# Reshaping an antibody interface against an archaeal winged helix protein

Our target is an ArnR1-like winged helix-turn-helix domain-containing protein from Archaea, possibly just one domain of it: MKRRPNVLIMMELLELVIREPRGPTRLAQAANLNYQRCDEFIRMLSERGLIARDVREGHETYAATPKGVSLFMRWAEIFEELHLS

Our starting binder is an antibody Fv: VH: QVQLVQSGGEVKKPGASVKVSCKASGYPFTLYRFSWVRQAPGQGLEWMGWISAEDGKTNYEQKFQGRVTMTTDTSTGTAYMELRSLTSDDTAVYYCARSFNVHVPGYSPLEGLVWGQGTTVTVSS VL: DIQLTQSPDSLAVSLGERATINCKSSQSLFDSDDQKNRLAWYQQKPGQPPKLLIYWASTRESGVPDRFSGSGSGTDFTLTISSLQAEDVAVYYCQQYLDSTWTFGGGTKVDIK

Backbone model:
């Protein structure tokens, strides 16, 4: 089974929460990850200040921070350059 | 250094239409909004409207409503602006500008703003 | 609709001197959600697209020299060039971006005296 590199999974998760805030179950499903592995990536992104946790009426969601948006945009520029060369 | 690439200058007669292209990158094209701004010779900047690359929604400045059509093509990463029923008052340089099409509290919608080089449209009889 | 009025229309300043440009909005540009004034300043040289200098009224864009500063709130805003350099000869525009629309001021031409 083909394994995606960690950086690609992290950028996929970050893009998903930039488009809209998401709970961990919806994130795991959208990124095709098991919940334990998705939780590990959520922690990595949270520790770096790229996403933030919000709990409303018992529902946990994650949303992008300004730092997360800026990092994703820089990554997208690098991705664009590598694709063109 | 990211820059949007616009189509070349055009000379048009009154009553004609012009369609200007603005090539962005392919990724992450659908996260962006494209504004169109024009500048007549010796004049200031005039906002014409925007289009969302996510869903194709537009917001046209009142002055251009009914004369302008903005579109995008996700497969090529290109935004378009068409202006119809041209008069000499439409002689200007037309710019596209890319901005972020999502709301993230604390993130400036102008951060990472990118402009095209401009397209000169001349309308003469 | 939000109207922006810049003053003066043109300004001649000696090299190394201070240049001051004002922008007045017909309504407050303060956004209560992010506690920021949604006012930007641009520099434009002939044949070039506008270059963003300042956003949120007072935040410099990356790579913009320290001599450029923005101030003001609500309806009254100022762009200051603390020590004018030869490369600062340009037209300067204020811009509002409060209501998901853009409005530009009429521009201020800055020249060396």
């Amino acid at each position: 089974m083909k394994r995606r590199p960690n950086v690609l999974i992290m950028m996929e998760l970050l893009e998903l929460v930039i488009r809209e805030p998401r709970g961990p179950t919806r994130l795991a499903q959208a990124a095709n990850l098991n919940y334990q592995r998705c939780d590990e990536f959520i922690r990595m992104l949270s520790e770096r200040g790229l996403i933030a946790r919000d709990v409303r009426e018992g529902h946990e969601t994650y949303a992008a921070t300004p730092k997360g948006v800026s990092l994703f945009m820089r990554w997208a520029e690098i991705f664009e350059e590598l694709h063109l060369s | 250094q990211v820059q949007l690439v616009q189509s070349g200058g055009e000379v048009k007669k009154p009553g004609a239409s012009v369609k200007v292209s603005c090539k962005a990158s392919g990724y992450p094209f659908t996260l962006y909004r494209f504004s169109w701004v024009r500048q007549a010779p010796g004049q200031g900047l005039e906002w014409m409207g925007w289009i969302s690359a996510e869903d194709g929604k537009t917001n046209y400045e009142q002055k251009f409503q009914g004369r302008v059509t903005m579109t995008t093509d996700t497969s090529t990463g290109t935004a378009y602006m068409e202006l119809r029923s041209l008069t000499s008052d439409d002689t200007a340089v037309y710019y596209c500008a890319r901005s972020f099409n999502v709301h993230v509290p604390g993130y400036s919608p102008l951060e990472g703003l990118v402009w095209g080089q401009g397209t000169t449209v001349t309308v003469s009889s | 609709d939000i109207q922006l009025t810049q003053s003066p229309d043109s300004l001649a300043v000696s090299l190394g001197e201070r240049a001051t440009i004002n922008c007045k909005s017909s309504q407050s540009l303060f956004d209560s959600d992010d506690q920021k004034n949604r006012l930007a300043w641009y520099q434009q040289k002939p044949g070039q697209p506008p270059k963003l200098l300042i956003y949120w009224a007072s935040t410099r864009e990356s790579g913009v020299p320290d001599r450029f500063s923005g101030s003001g709130s609500g309806t009254d805003f100022t762009l200051t060039i603390s020590s004018l350099q030869a490369e600062d000869v340009a037209v300067y525009y204020c811009q509002q971006y409060l209501d998901s629309t853009w409005t530009f001021g009429g521009g201020t031409k800055v020249d060396i005296k």

Every structure and every verdict on binding here is a computed prediction, not a measurement. HC and LC mark the binder's heavy and light chains, each numbered sequentially.

The site is mostly helical. Target I18, V69, F72, M73 and A76 form a hydrophobic surface, accompanied by charged E15, R19, E77 and E80. From CDR-H1, HC Y27, P28, L31 and Y32 cover the area around target F72 and M73, while HC T30 hydrogen-bonds to target R19. From CDR-H3, HC F100, V104 and Y107 gather around target V69.

## The heavy-chain loops

We begin in CDR-H3. Introducing HC L110S should make binding far weaker. The leucine has no lasting contact with the target, yet with serine the binder cannot be reliably placed. The contacts don't explain this, though the leucine may support the loop's shape. The starting design remains the running best.

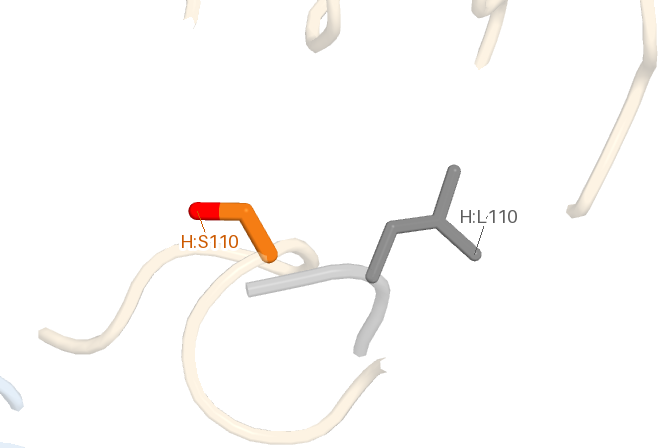
HC L110S is laid onto the earlier pose, with the old side chain gray and the new one orange; target residues, blue in these close-ups, are too distant to be drawn. Dashes in these pictures mark polar contacts in a single prediction; the discussion ignores those that don't recur across predictions.

After HC Y27T, in CDR-H1, the predicted affinity is lower. The tyrosine hydrogen-bonds to target E15 and lies against target F72, W75, A76 and F79. Threonine keeps a hydroxyl but is probably too short to do either job. This variant's placement is uncertain, and we leave it behind.

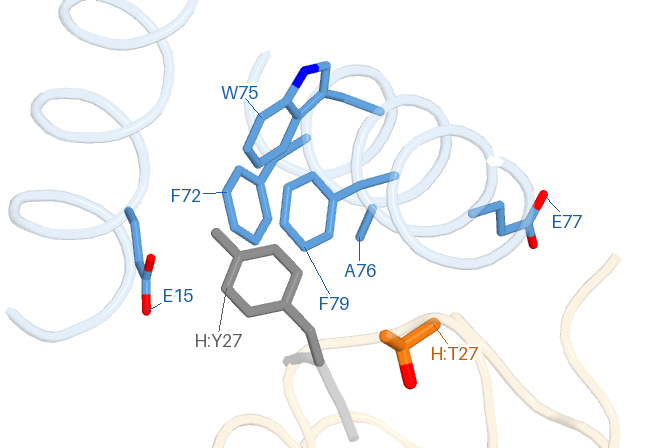
HC Y27T is laid onto the earlier pose beside target E15, F72, W75, A76 and F79.

For HC G26H, also in CDR-H1, the model expects binding to rise. Glycine only grazes target E80, and so does histidine, so the contacts offer no clear reason. A polar ring may suit the nearby acid, or losing glycine may stiffen the loop. This variant becomes the running best.

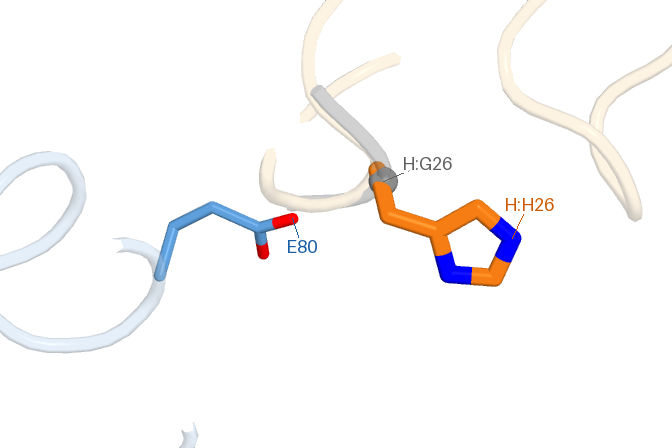
HC G26H is shown with target E80.

Adding HC T30I/F100Y, one replacement in each loop, should make binding far weaker. Isoleucine cannot supply threonine's side-chain hydrogen bond to target R19. Tyrosine brings a hydroxyl to where phenylalanine nestles among nonpolar target I18, V69 and M73. Either could be costly, but we have no dependable structure and cannot separate them. Neither is kept.

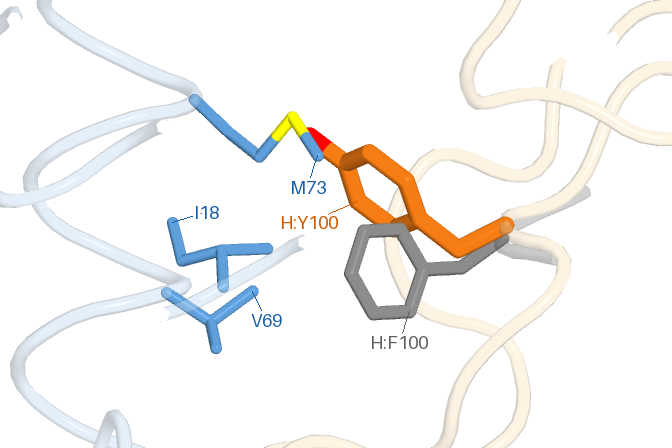
HC F100Y is laid onto the earlier pose among target I18, V69 and M73.

After HC T30I/V104R, the computed affinity is much lower, and we drop the pair. Again the threonine hydroxyl goes, and now a long, charged side chain replaces a valine resting on target T65, P66 and V69. No trustworthy arrangement emerges. It is tempting to blame HC T30I, which both variants share, but we have not seen it alone.

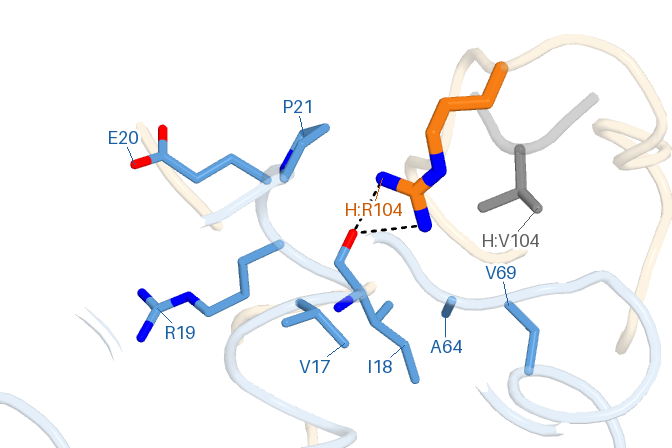
HC V104R is shown with target V17 through P21, A64 and V69.

## CDR-H1 and the neighbouring CDR-H3 surface

For HC Y27R, the model expects binding to fall. In the running best, tyrosine hydrogen-bonds to target E15 and touches target F72, A76 and F79. You might expect arginine to pair with that glutamate, but here it only leans on target W75. It seems to give up the ring's contacts for little in return, so tyrosine stays.

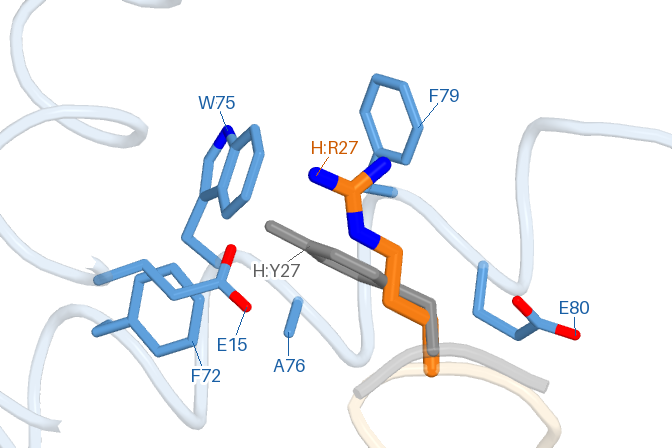
HC Y27R is shown with target E15, F72, W75, A76, F79 and E80.

Putting HC P28T into the running best should weaken binding. Proline sits against target F72 and A76, whereas threonine merely brushes them. Next door, HC Y27 gains a backbone hydrogen bond to target E80 but loses its bond to target E15, and HC L31 and F100 both let go of target I18. Those losses apparently outweigh the gain, and we set the variant aside.

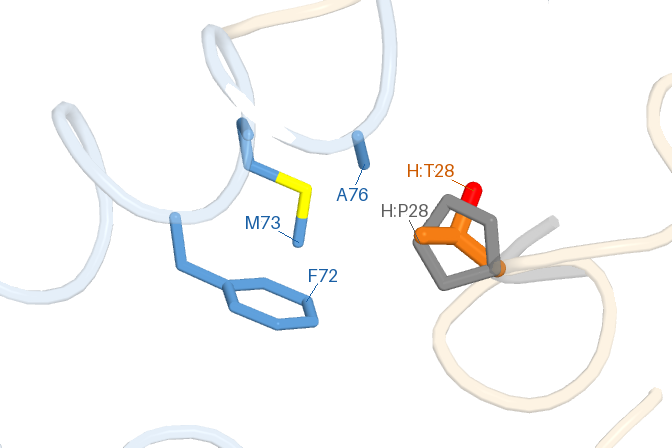
HC P28T is shown with target F72, M73 and A76.

After HC Y32F/V102F, the modelled affinity is higher. HC position 32 sheds its hydroxyl and still rests on target M73. In CDR-H3, a valine that hardly reaches target I18 and R19 becomes a ring lying against that arginine, a common partner for aromatics.

The neighbours adjust too. HC Y27 and T30 gain backbone hydrogen bonds to target E80 and R19, respectively, and HC V104 reaches target A64. Meanwhile HC Y27 loses its bond to target E15 and its contact with target F72. The new ring contact is a plausible contributor, but credit belongs to the pair, and both enter the running best.

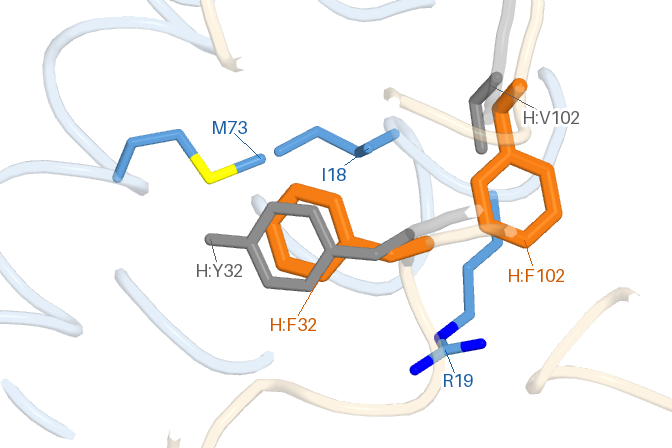
HC Y32F/V102F is shown with target I18, R19 and M73.

For HC Y27R/P28T, the model expects binding to rise. This time arginine forms a salt bridge with target E15. It keeps tyrosine's contact with target A76 and the backbone bond to target E80, while giving up target W75 and F79. Threonine meets target M73 in place of proline's partners, target F72 and A76, and HC S25 leaves target E80.

Notice that each replacement alone lowers predicted binding in the earlier background. Perhaps removing proline lets arginine aim at the glutamate, or perhaps tyrosine, already detached from that glutamate, is now cheaper to lose. Since the background has changed too, we cannot tell. We carry both forward.

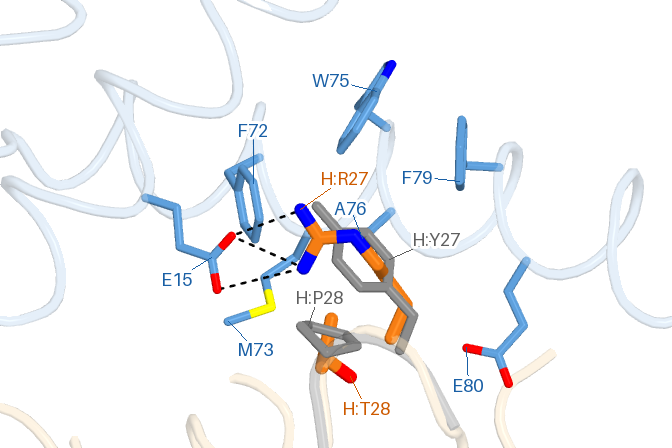
HC Y27R/P28T is shown with target E15, F72, M73, W75, A76, F79 and E80.

## Behind the interface and at its centre

Adding HC L113P together with LC Y97D should make binding far weaker. These positions, in CDR-H3 and CDR-L3, have no persistent target contact before or after. Yet the binder shifts: HC L31 trades target M73 for I18, HC F102 loses target R19, and HC V104 loses target T65. A constrained backbone or a new charge may disturb the loops' support. We discard the pair.

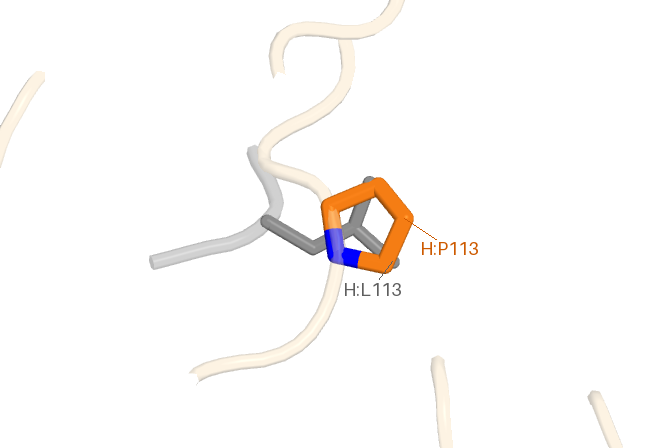
HC L113P is shown with the old binder laid onto the new pose and no target residue near enough to draw.

After HC L31W/F32H, in CDR-H1, the predicted affinity is much lower. Tryptophan keeps leucine's contacts with target R19, F72 and M73 and adds target E15 and I18. Histidine, however, scarcely reaches target M73, where phenylalanine rests. Although HC F102 gains target I18, HC F100 loses it, HC V104 loses target T65, and HC T30 loses a hydrogen bond to target R19. Crowding by tryptophan or histidine's polarity could be responsible, and neither goes forward.

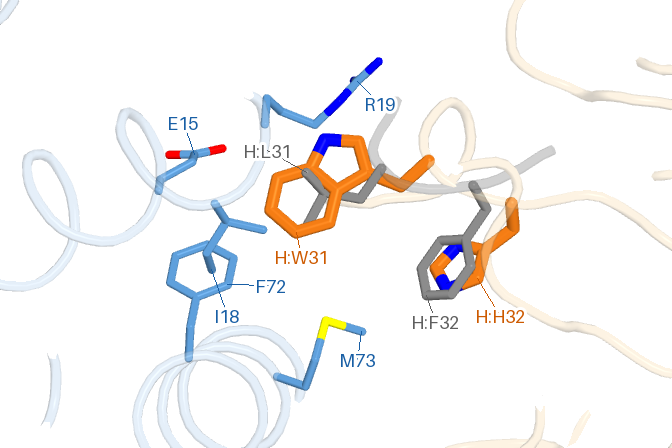
HC L31W/F32H is shown with target E15, I18, R19, F72 and M73.

## CDR-H3 around target P66 and V69

For HC V104Y, the model expects binding to fall sharply. Valine fits against target A64, T65 and V69. Tyrosine exchanges target T65 for I18 and hydrogen-bonds to the backbone of target V17 and I18. HC S25 and Y107 also pick up target E80 and S70, respectively. But HC R27 comes off target A76, and HC L31 off target M73. The larger ring may unseat CDR-H1, and we keep valine.

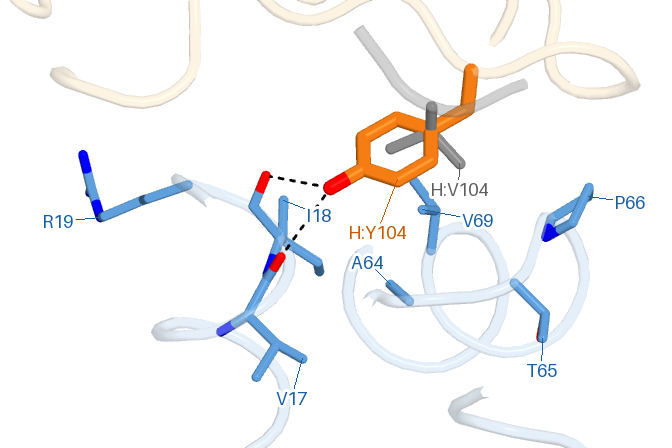
HC V104Y is shown with target V17, I18, R19, A64, T65, P66 and V69.

Introducing HC G106W should make binding far weaker. Glycine just skims target P66, while tryptophan covers target A63 and P66 and hydrogen-bonds to the backbone of target A64. Elsewhere, HC L31 and F102 move onto target I18, losing target M73 and R19 respectively, and HC F100 loses target I18. Added bulk or lost flexibility seems to disrupt the central packing, so glycine stays.

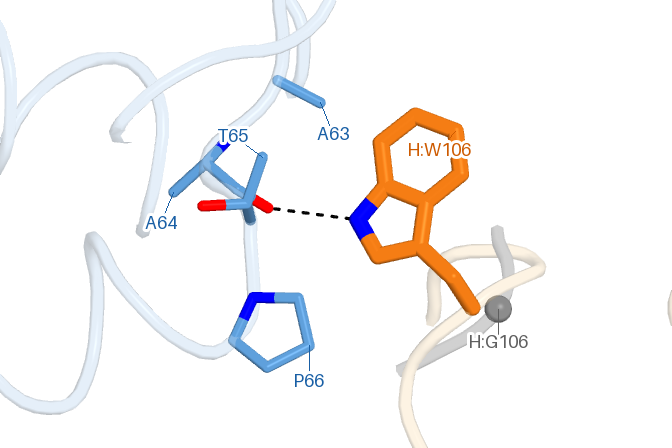
HC G106W is shown with target A63 through P66, the old binder laid onto the new pose.

After HC Y107F, the computed affinity is about the same. The ring still lies on target P66 and V69, and it gains target M73 as HC L31 loses that contact. The hydroxyl therefore appears to contribute little. The running best is unchanged.

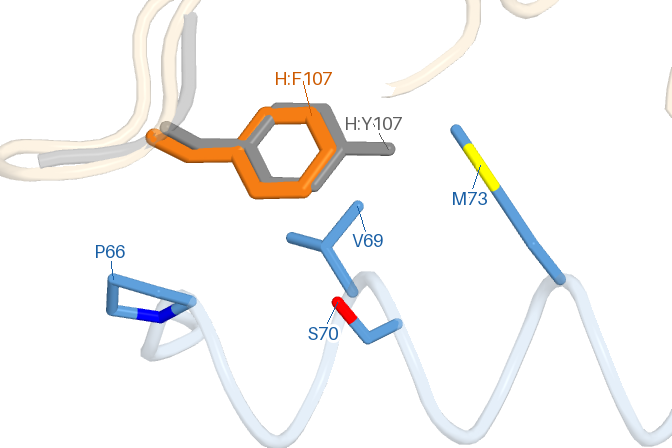
HC Y107F is shown with target P66, V69, S70 and M73.

For HC F100E, the model expects binding to fall. Phenylalanine spans target I18, V69 and M73, but glutamate finds no stable partner, probably because a charge is poorly suited to this greasy patch. HC F102 takes over those same residues and abandons target R19, apparently an incomplete repair. We retain HC F100.

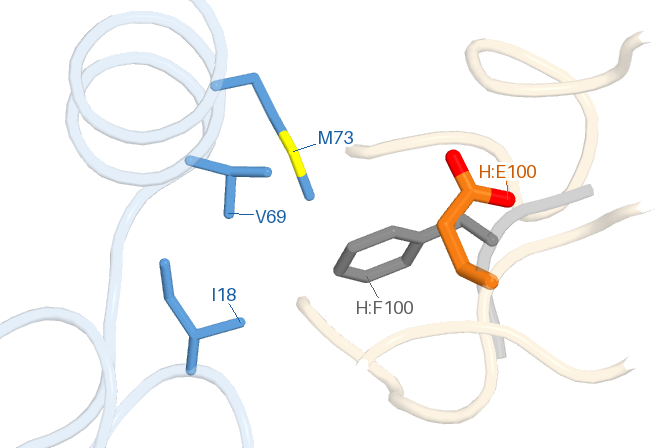
HC F100E is shown with target I18, V69 and M73.

Adding HC Y107A should make binding weaker. Alanine keeps tyrosine's contact with target P66 but not with V69. HC R27 also loses target A76, and HC L31 loses target M73. Set beside the phenylalanine variant, this suggests that the ring is what matters, and tyrosine stays.

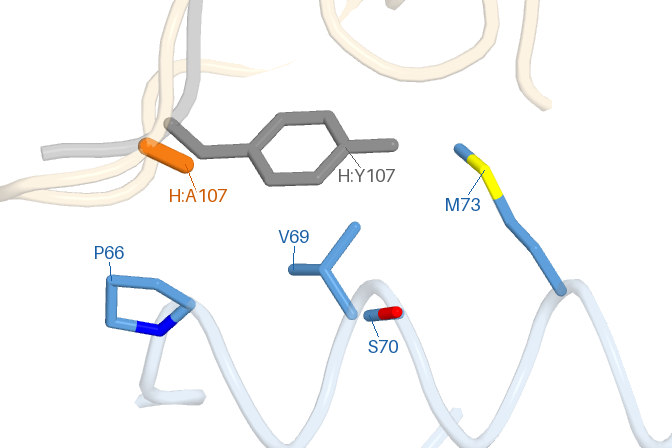
HC Y107A is shown with target P66, V69, S70 and M73.

## The whole interface

The best design overall carries HC G26H/Y27R/P28T/Y32F/V102F with an unchanged LC: VH: QVQLVQSGGEVKKPGASVKVSCKASHRTFTLFRFSWVRQAPGQGLEWMGWISAEDGKTNYEQKFQGRVTMTTDTSTGTAYMELRSLTSDDTAVYYCARSFNFHVPGYSPLEGLVWGQGTTVTVSS VL: DIQLTQSPDSLAVSLGERATINCKSSQSLFDSDDQKNRLAWYQQKPGQPPKLLIYWASTRESGVPDRFSGSGSGTDFTLTISSLQAEDVAVYYCQQYLDSTWTFGGGTKVDIK

It is predicted to bind far better than the start, and its interface is modelled with confidence.

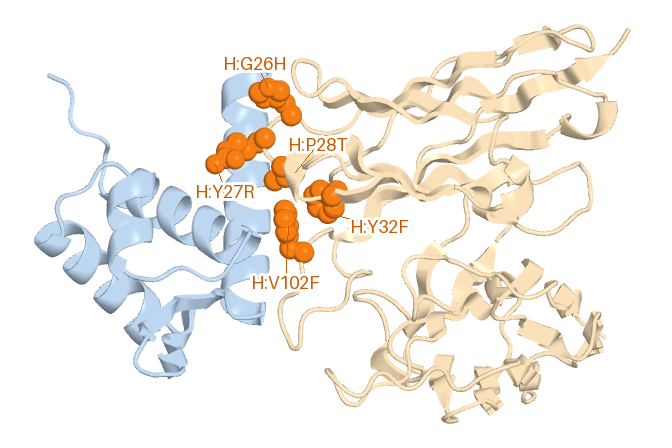
The whole final complex has the target in pale blue, the binder in pale orange, and the side chains that differ from the start as orange spheres.

So what does this target want? At the centre, the predictions favor hydrophobic side chains: HC L31, F32 and F100 over target I18, V69, F72 and M73. Beside them, they favor a compact HC V104 and an aromatic ring at HC position 107 across target P66 and V69.

For the charged residues, they favor HC T30 hydrogen-bonding to target R19, with the ring of HC F102 alongside. The backbones of HC H26 and R27 hydrogen-bond to target E80. HC R27 also pairs with target E15, an arrangement we see only in the company of HC T28, F32 and F102.

They argue against a negative charge at HC position 100, bulky residues at HC positions 104 and 106, and removing the ring at HC position 107. They also counsel care with residues away from the target: HC L110, and HC L113 and LC Y97 as a pair. Above all, the predictions favor preserving the central packing over winning extra contacts for any single side chain.